User: The target is the ferrous iron transporter FeoA-like domain-containing protein from Bacteria, and the binder is an antibody Fv.
Target sequence: MNRAAIAAISLDQLPNHQWATVLEVSRPEEAEVRDLVLRLTEIGFVPGEMVRIVATGVPNREPLAVRLGHTTFALRRHEAALVRVLPGATHHG
Starting VH and VL: VH: EVQLVESGGGLVQPGGSLRLSCAASGFTFSSYDMNWVRQAPGKGLEWVSYISSSGSYTYYADSVKGRFTISRDNAKNSLYLQMNSLRAEDTAVYYCAREPPNDEDPVVLEHWGQGTLVTVSS VL: DIQLTQSPSSLSASVGDRVTITCQASQDLFNLLNWYQQKPGKAPKLLIYDASNLQTGVPSRFSGSGSGTDFTFTISSLQPEDIATYYCQQSFDKKSMTFGGGTKVEIK

Predicted complex (target, then binder):
């Protein structure tokens, strides 16, 4: 059974405290989102990186405190939605 | 029982060097990220440096970057801090501290050694 | 760097008093803030992690609250053994950890 394609979700849907591996950052056709995609890639959202949500804002679970490797970022849900991840990966440092 | 024991502190002149050691026992040292934290006499805590469990990642406070080097020898259960170009403001008690295992949620310094005193004075 | 400002820098209180210490961060930390106790001549000891979670073995008179930029540490009934300096520490930026300046607690 191939679990990778079935289990992939967007980062904003990842349960808190669950590790995942970055698969890709979506490349939408809209020009106004393209700068955001480039920024996400530049700060380190690249395939193979480990990611976890370590905290969230209330009441709307926004912003998300996202730990990417050893760095923590605050992302809005619509920003996190551009990042596709595979949940359940084992992390080591 | 988890134990962290620092050594290698002492009196050194400005511009000199010291190498601090932290001997670990009672746990699987190679599974833990480690830190050095210092405290000048009568002052607060200042984080100095971090090293990941494998040694692949290191970070330094700006005040020591370029002068201090953190390292570890997992076969010897030992953490090190090489301190070069020492200055009077480096005078402090130096603690080694252990984080929880790499996959644990909280980023905290859960176990500390008793510290070793470094005095930088002419 | 993330600056943490503790208030007050020192205080004196009587045994049995409620003691409150605050920590203000220069940016939103969510709940990623920890509290440590350092008794004179000893290494620091973790008391509270992620703003409000009590570390195993820590007495229930210690508590923490807050999120974002404003955090509070409370001792509900001060005991003689609580004479110490208390530090907040942010865990949001693991690549550049910072501590608050400390709050020295004394008994009147």
């Amino acid at each position: 059974m191939n679990r990778a394609a079935i289990a992939a979700i967007s980062l904003d849907q990842l349960p808190n405290h669950q590790w995942a591996t970055v698969l890709e950052v979506s490349r939408p056709e809209e020009a106004e989102v393209r700068d955001l995609v480039l920024r996400l890639t530049e700060i380190g959202f690249v395939p193979g990186e480990m990611v976890r949500i370590v905290a969230t804002g209330v009441p709307n679970r926004e912003p998300l405190a996202v730990r990417l490797g050893h760095t923590t970022f605050a992302l809005r849900r619509h920003e996190a939605a551009l990042v596709r991840v595979l949940p359940g990966a084992t992390h080591h440092g | 029982e988890v134990q962290l024991v620092e050594s290698g502190g002492g009196l050194v002149q400005p511009g000199g060097s010291l190498r601090l050691s932290c001997a670990a026992s009672g746990f699987t040292f190679s599974s833990y990220d480690m830190n050095w934290v210092r405290q000048a006499p009568g002052k607060g805590l200042e984080w100095v440096s971090y090293i990941s469990s494998s040694g692949s990642y290191t970070y330094y406070a700006d005040s020591v970057k370029g002068r201090f080097t953190i390292s570890r020898d997992n076969a010897k259960n030992s953490l090190y801090l090489q301190m070069n170009s020492l200055r009077a403001e480096d005078t402090a008690v130096y603690y080694c501290a252990r984080e929880p295992p790499n996959d644990e949620d909280p980023v905290v310094l859960e176990h500390w050694g008793q510290g070793t005193l470094v005095t930088v004075s002419s | 760097d993330i600056q943490l400002t503790q208030s007050p820098s020192s205080l004196s209180a009587s045994v049995g008093d409620r003691v409150t210490i605050t920590c203000q961060a220069s940016q939103d930390l969510f709940n990623l803030l920890n509290w440590y106790q350092q008794k004179p001549g000893k290494a620091p000891k973790l008391l509270i992690y992620d703003a409000s979670n009590l570390q195993t073995g820590v007495p229930s008179r210690f508590s923490g609250s807050g999120s974002g930029t404003d955090f509070t540490f409370t001792i509900s009934s001060l005991q003689p053994e609580d004479i110490a300096t208390y530090y907040c520490q942010q865990s949001f930026d693991k690549k550049s950890m910072t501590f608050g300046g400390g709050t020295k607690v004394e008994i009147k």
All structures, gains, losses and null results discussed here are computational estimates, not measurements. Residues are numbered sequentially along each chain. Trial 1 makes one change to the starting design, VL L32K. What did L32 do, and what happens?

Expert: L32 sits in CDR-L1 and makes only slight contact with target V54, A55 and R67. The change is expected to reduce affinity, so the starting design remains the best design so far. K32 has no reliably predicted contacts, because the model can't settle how this variant docks. A likely reason is charge: lysine brings a positive group toward small nonpolar residues and the positively charged target R67.

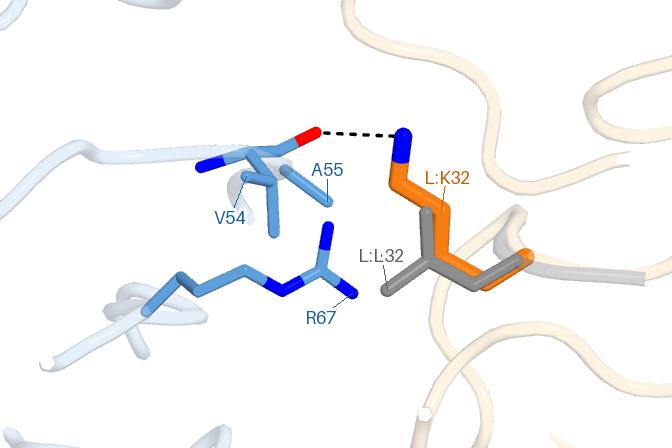
VL L32K, with the old side chain in gray, the new one in orange and target V54, A55 and R67 in blue. The close-ups each come from a single predicted structure, whose polar contacts are dashed; the text counts only contacts that most of the models share.

User: Trial 2 combines three changes: VH D105G, VL F30L and VL N31D. What were those residues touching?

Expert: VH D105, in CDR-H3, hydrogen-bonds to target H17 and forms a salt bridge with target R52. VL F30, in CDR-L1, lies against target A55, T56, P63, L64, A65 and A74. Its neighbor N31 only grazes A55. Together the changes are predicted to destabilize the complex by a large margin, and they are dropped. No dependable docked arrangement emerges, so new contacts can't be read. Glycine has no side chain to replace the aspartate's charge, which may matter, but the trial can't separate the three changes.

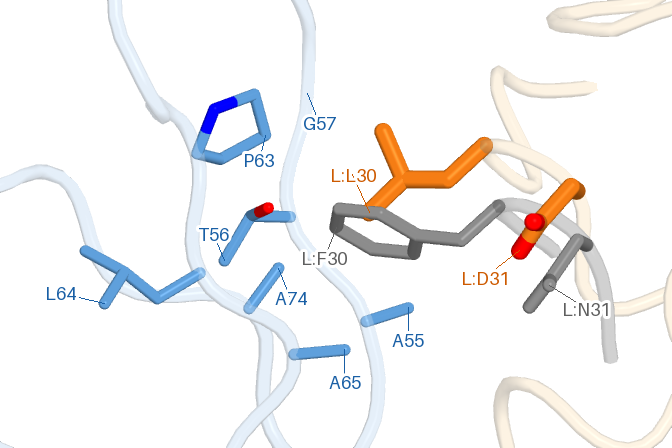
VL F30L and N31D beside target A55, T56, G57, P63, L64, A65 and A74.

User: Trial 3 changes VL F30 alone, to alanine: F30A. How does it fare?

Expert: F30 has the same broad nonpolar contact as before, from target A55 and T56 across to A74. F30A comes out far behind in the prediction, and the best design so far stands. Again the model finds no trustworthy placement. With only one change, the loss belongs to this position: alanine is probably too small to cover the surface that phenylalanine covers.

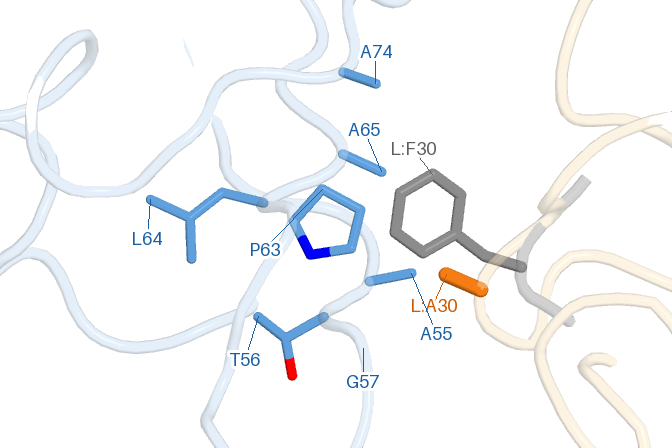
VL F30A beside target A55, T56, G57, P63, L64, A65 and A74.

User: Trial 4 makes three changes: VH Y50F, VH D105G and VL F92N. What is at stake?

Expert: Y50, in CDR-H2, hydrogen-bonds to target H70. D105 holds target H17 and R52. F92, in CDR-L3, rests on target T72 and also hydrogen-bonds to it through its own backbone. The predicted effect is strongly negative, and none of the changes is kept. The docking is too uncertain to show what replaces the old contacts. Asparagine gives up the aromatic surface at VL 92, a plausible contributor, but the blame can't be divided among the three.

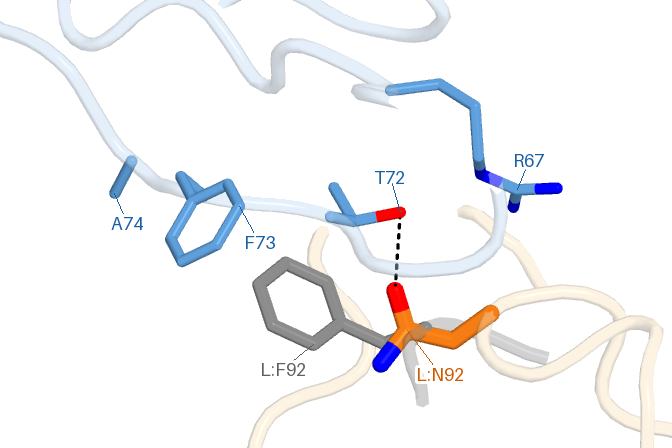
VL F92N beside target R67, T72, F73 and A74.

User: Trial 5 is a single change in CDR-H3, VH V107I. Does one extra carbon matter there?

Expert: V107 has only marginal contact with target R67. The prediction barely moves: V107I is computed to be neutral, and it isn't carried forward. I107 does rest more fully against R67, probably because it is larger, yet that added contact brings no predicted gain.

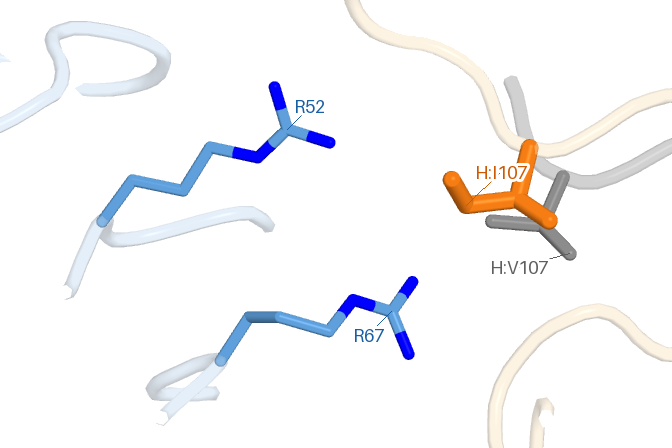
VH V107I beside target R52 and R67.

User: Trial 6 pairs two CDR-L1 changes, VL F30Y and VL L32F. Both new residues are aromatic. What follows?

Expert: F30 covers the nonpolar patch formed by target A55, T56, P63, L64, A65 and A74, while L32 lightly meets V54, A55 and R67. The pair is expected to reduce affinity greatly, so F30 and L32 stay. The variant has no confidently predicted arrangement. Tyrosine's added hydroxyl may suit a mostly nonpolar patch poorly, but L32F could equally be responsible.

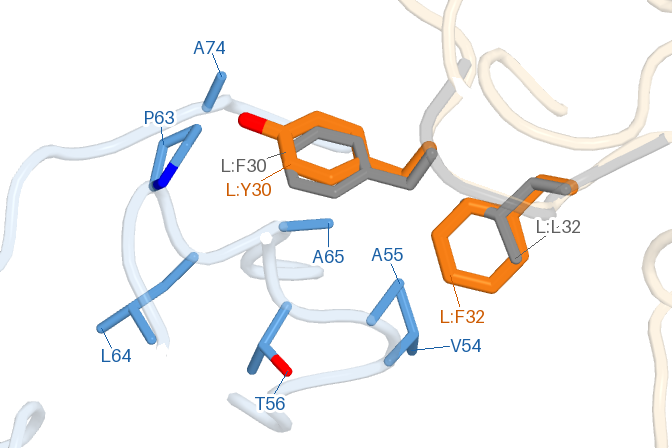
VL F30Y and L32F, laid onto the earlier design's pose, beside target V54, A55, T56, P63, L64, A65 and A74.

User: Trial 7 joins VH S52H to VH D105N. Asparagine is close to aspartate in size, so what differs?

Expert: S52, in CDR-H2, has slight contact with target G93; D105 bonds to H17 and R52. The combination is computed to be highly unfavorable and is set aside. Its docked position can't be predicted reliably. Asparagine is neutral, so it can't form the salt bridge that D105 makes with R52. That is a reasonable suspicion, though S52H changed too.

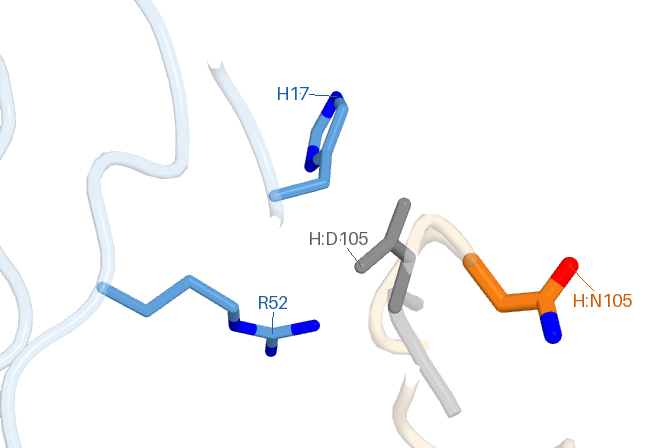
VH D105N beside target H17 and R52.

User: Trial 8 changes VH S54Y and VH D103G. What did the old pair contribute?

Expert: The S54 side chain hydrogen-bonds to the backbone of target G93, the last residue of the target sequence. D103 hydrogen-bonds to target H91 and rests against it. This pair comes out ahead in the prediction, so Y54 and G103 are carried forward as the best design so far. Y54 now lies against G93 and shares a backbone-to-backbone hydrogen bond with it. G103 loses H91 but hydrogen-bonds to R52 through its backbone. Nearby, S52 and S56 also gain contacts with G93, and D105 gains contact with R52. Tyrosine's greater size likely helps it cover G93, but neither change is tested alone.

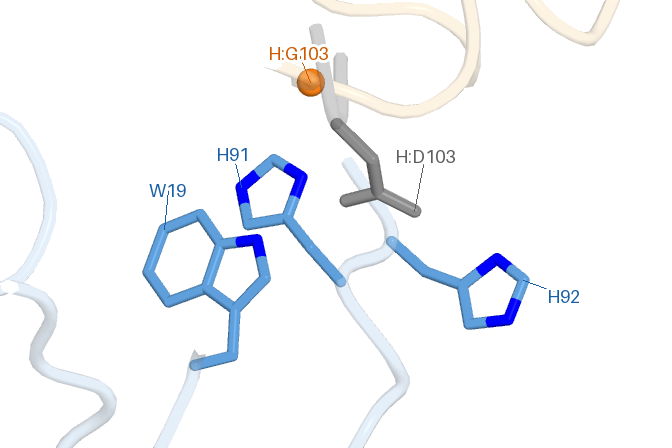
VH D103G beside target W19, H91 and H92.

User: Trial 9 goes back to VL 92, with F92Y on its own. What does the hydroxyl do?

Expert: In the current best design, F92 rests on target T72, and its backbone hydrogen-bonds to both R67 and T72. F92Y leaves predicted affinity essentially unchanged, and F92 is kept. Y92 makes the same contacts, which fits the flat result: the aromatic ring remains, and the hydroxyl finds no new partner.

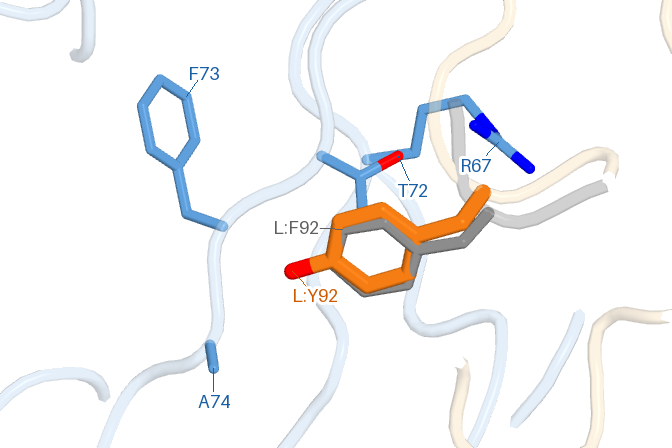
VL F92Y beside target R67, T72, F73 and A74.

User: Trial 10 makes three changes: VH Y57L, VH N102M and VL F92I. What do they replace?

Expert: Y57 lies against target H70, N102 touches H91 slightly, and F92 has its contacts with R67 and T72. The trio is predicted to destabilize the complex severely, leaving the best design so far intact. No new contacts can be trusted, since the binder's placement is unresolved. Two aromatic rings are lost at once, at VH 57 and VL 92, which may explain the drop; the trial can't say which loss matters more.

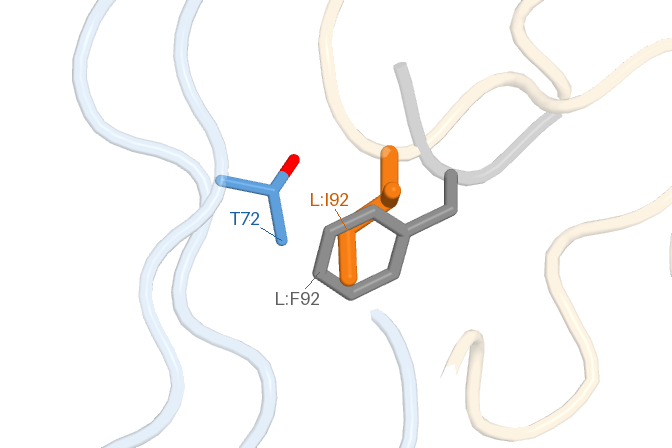
VL F92I beside target T72.

User: Trial 11 changes VH Y54S and VH D105S. The first restores the starting residue. Does that make it harmless?

Expert: Y54 covers G93 and bonds to it backbone to backbone. D105 touches H17 and R52, with a hydrogen bond to the first and a salt bridge to the second. The predicted effect is negative and large, and both old residues stay. The model reaches no settled pose. S54 was tolerated in the starting design, though beside D103, so the loss of charge in D105S is the likelier cause. That remains an inference, not an isolated result.

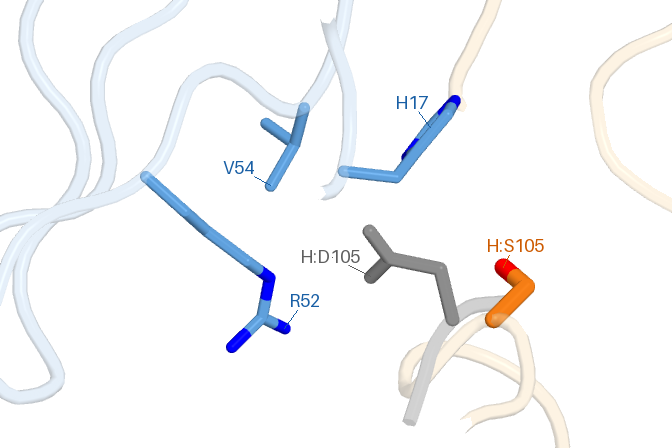
VH D105S, laid onto the earlier design's pose, beside target H17, R52 and V54.

User: Trial 12 combines VH S56T, VL S91G and VL F92W. What was each residue doing?

Expert: S56 hydrogen-bonds to the backbone of target G93 through both its backbone and its side chain. S91 bonds to R67 through its backbone, and F92 rests on T72 with backbone bonds to R67 and T72. Together the changes are expected to enhance affinity, so T56, G91 and W92 join the best design so far. T56 keeps only the side-chain bond, and G91 keeps its backbone bond. W92 retains F92's contacts and adds a side-chain hydrogen bond to the backbone of T72. The larger aromatic side chain is a plausible source of the gain, but the three changes aren't separated.

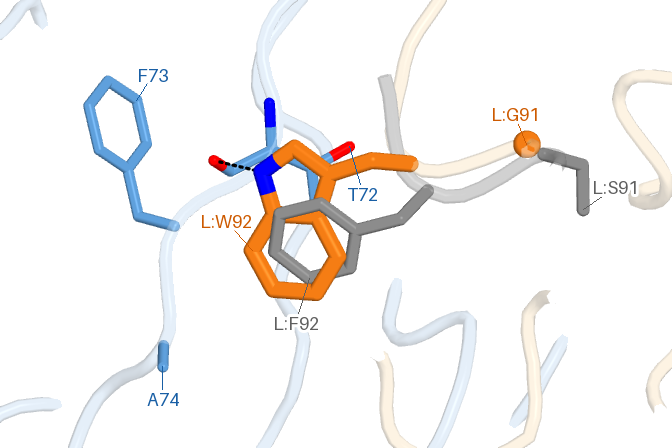
VL F92W and S91G beside target T72, F73 and A74.

User: Trial 13 tries VH S53K, VH Y59I and VL N31G. Where do these sit?

Expert: S53 and Y59 are in CDR-H2. S53 meets G93 only slightly, while Y59 both hydrogen-bonds to H70 and lies against it. N31, in CDR-L1, just reaches A55. This set comes out far behind in the prediction and is discarded. How the variant would dock is unclear. Isoleucine can't make tyrosine's side-chain hydrogen bond to H70, a likely cost, though the other two changes may share in the loss.

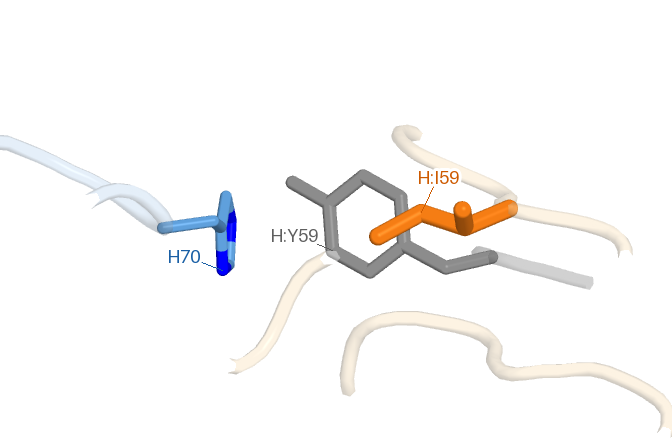
VH Y59I beside target H70.

User: Trial 14 is a lone change in CDR-H2, VH G55S. Is there much contact to alter?

Expert: Very little: G55 has only a faint contact with target G93. Even so, G55S is computed to be favorable, and S55 enters the best design so far. The new serine touches G93 no more than glycine did, and neighboring Y57 loses its contact with G93. The contacts therefore don't explain the gain.

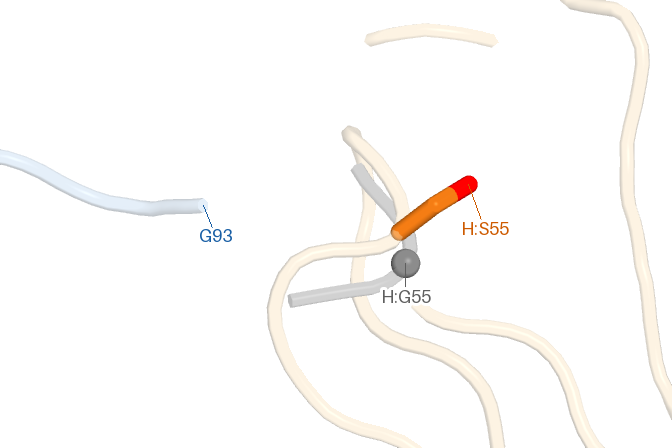
VH G55S beside target G93.

User: Trial 15 changes VH Y57F, VH Y59F and VL W92R. What do the originals hold?

Expert: Y57 and Y59 both lie against H70, and Y59 also hydrogen-bonds to it. W92 rests on A65, T72 and F73, with backbone bonds to R67 and T72. The combination is predicted to destabilize the complex, and it is rejected. F57 and F59 still contact H70, but the hydrogen bond is gone. R92 keeps hydrogen bonds to R67 and T72 but loses W92's nonpolar contacts. VL F30 also shifts, losing A55, T56 and P63 while gaining T72. Replacing an aromatic ring with a charged chain at VL 92 probably hurts, but the trial doesn't isolate it.

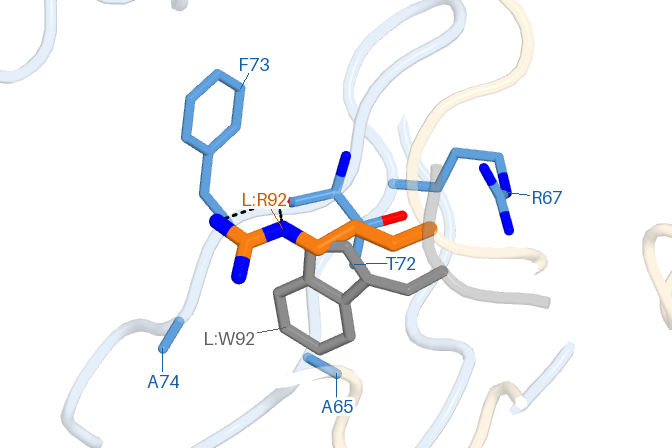
VL W92R beside target A65, R67, T72, F73 and A74.

User: Trial 16 brings in VH S53D, VH Y59L and VH E104W. What is the starting point for each?

Expert: S53 has light contact with H92 and G93, Y59 bonds to and rests on H70, and E104 barely reaches R52. The predicted effect is negative, so all three originals remain. D53 actually gains hydrogen bonds to H92 and to the backbone of G93. L59, however, has no steady target contact, and W104 adds nothing notable. Y54 loses its backbone bond with G93, and VL K95 loses H70. Leucine's inability to hydrogen-bond through its side chain may outweigh D53's gains, but the changes came together.

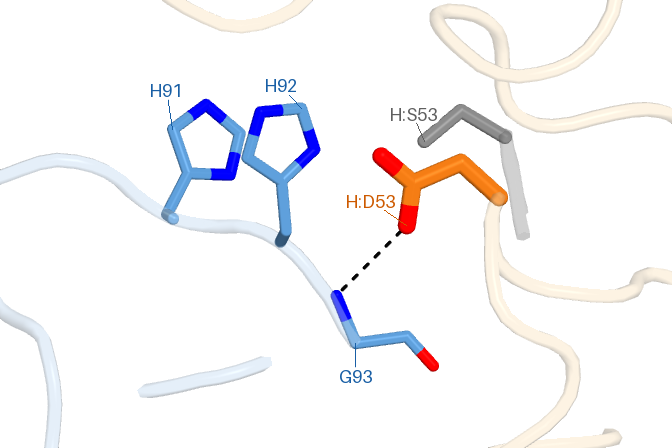
VH S53D beside target H91, H92 and G93.

User: Trial 17 tests VH 57 alone, with Y57K. Can lysine do tyrosine's job?

Expert: Y57 lies against target H70. Y57K is expected to reduce affinity, and tyrosine is retained. K57 still rests on H70, while neighboring T56 gains contact with G93 but loses its backbone-to-backbone hydrogen bond there. The missing aromatic ring is a likely reason, since contact with H70 alone doesn't preserve the prediction.

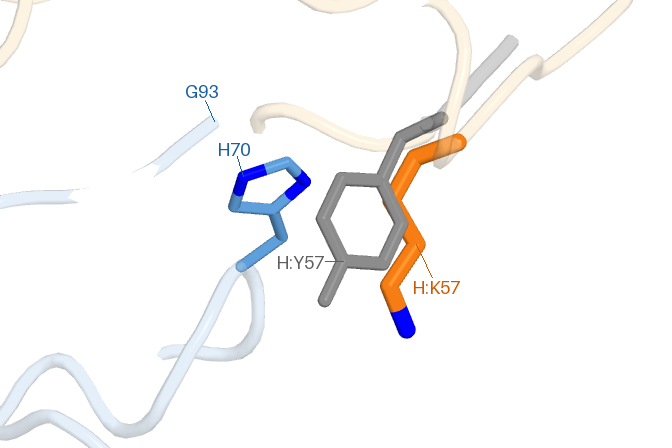
VH Y57K beside target H70 and G93.

User: Trial 18 returns to VL 30 with F30V alone. Is a mid-sized nonpolar residue enough?

Expert: F30 still spans A55, T56, P63, L64, A65 and A74. F30V comes out behind in the prediction, so F30 stays. V30 keeps A55 and T56 but loses the other four, although W92 gains contact with A74. Valine is nonpolar but smaller, and probably can't cover the whole patch.

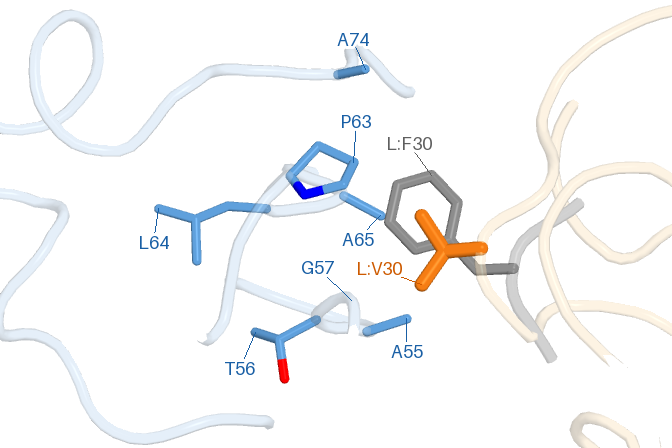
VL F30V beside target A55, T56, G57, P63, L64, A65 and A74.

User: Which design stands at the end, and how does it compare with the start?

Expert: It is the design from trial 14, carrying VH S54Y, G55S, S56T and D103G with VL S91G and F92W. It is predicted to be far better than the start, with moderate confidence in its modelled interface.
Final VH and VL: VH: EVQLVESGGGLVQPGGSLRLSCAASGFTFSSYDMNWVRQAPGKGLEWVSYISSYSTYTYYADSVKGRFTISRDNAKNSLYLQMNSLRAEDTAVYYCAREPPNGEDPVVLEHWGQGTLVTVSS VL: DIQLTQSPSSLSASVGDRVTITCQASQDLFNLLNWYQQKPGKAPKLLIYDASNLQTGVPSRFSGSGSGTDFTFTISSLQPEDIATYYCQQGWDKKSMTFGGGTKVEIK

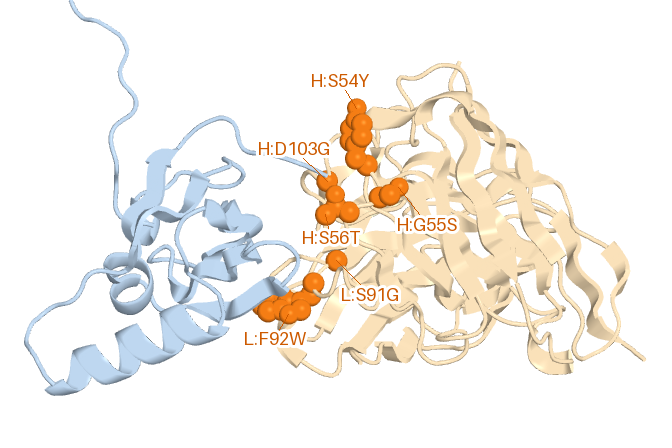
The whole final complex, with the target in pale blue, the binder in pale orange and the side chains that differ from the start as orange spheres.

User: What, then, does this target want from a binder?

Expert: The predictions favor a large aromatic residue on each side of the nonpolar surface. At VL 30, phenylalanine is best: alanine and valine each lose when tested alone, and leucine and tyrosine fail only in combinations. At VL 92, phenylalanine and tyrosine are about equal, and tryptophan arrives with a gain. Asparagine, isoleucine and arginine all appear in losing sets. Lysine at VL 32 is unfavorable by itself.

Target H70 favors tyrosines. Y57K loses alone, and every set that replaces Y59 loses, consistent with a need for its hydrogen bond. Target H17 and R52 appear to want the negative charge of VH D105; glycine, asparagine and serine there all accompany large losses, though never alone.

Target G93 is served by Y54 and T56 in CDR-H2, both from improving combinations. S55 helps on its own for reasons the contacts don't show. What to avoid is shrinking VL F30, trading the aromatics at VH 57 or VL 92 for charged or smaller side chains, or giving up the acid at VH 105. Added contact isn't enough by itself: V107I gains some without any predicted benefit.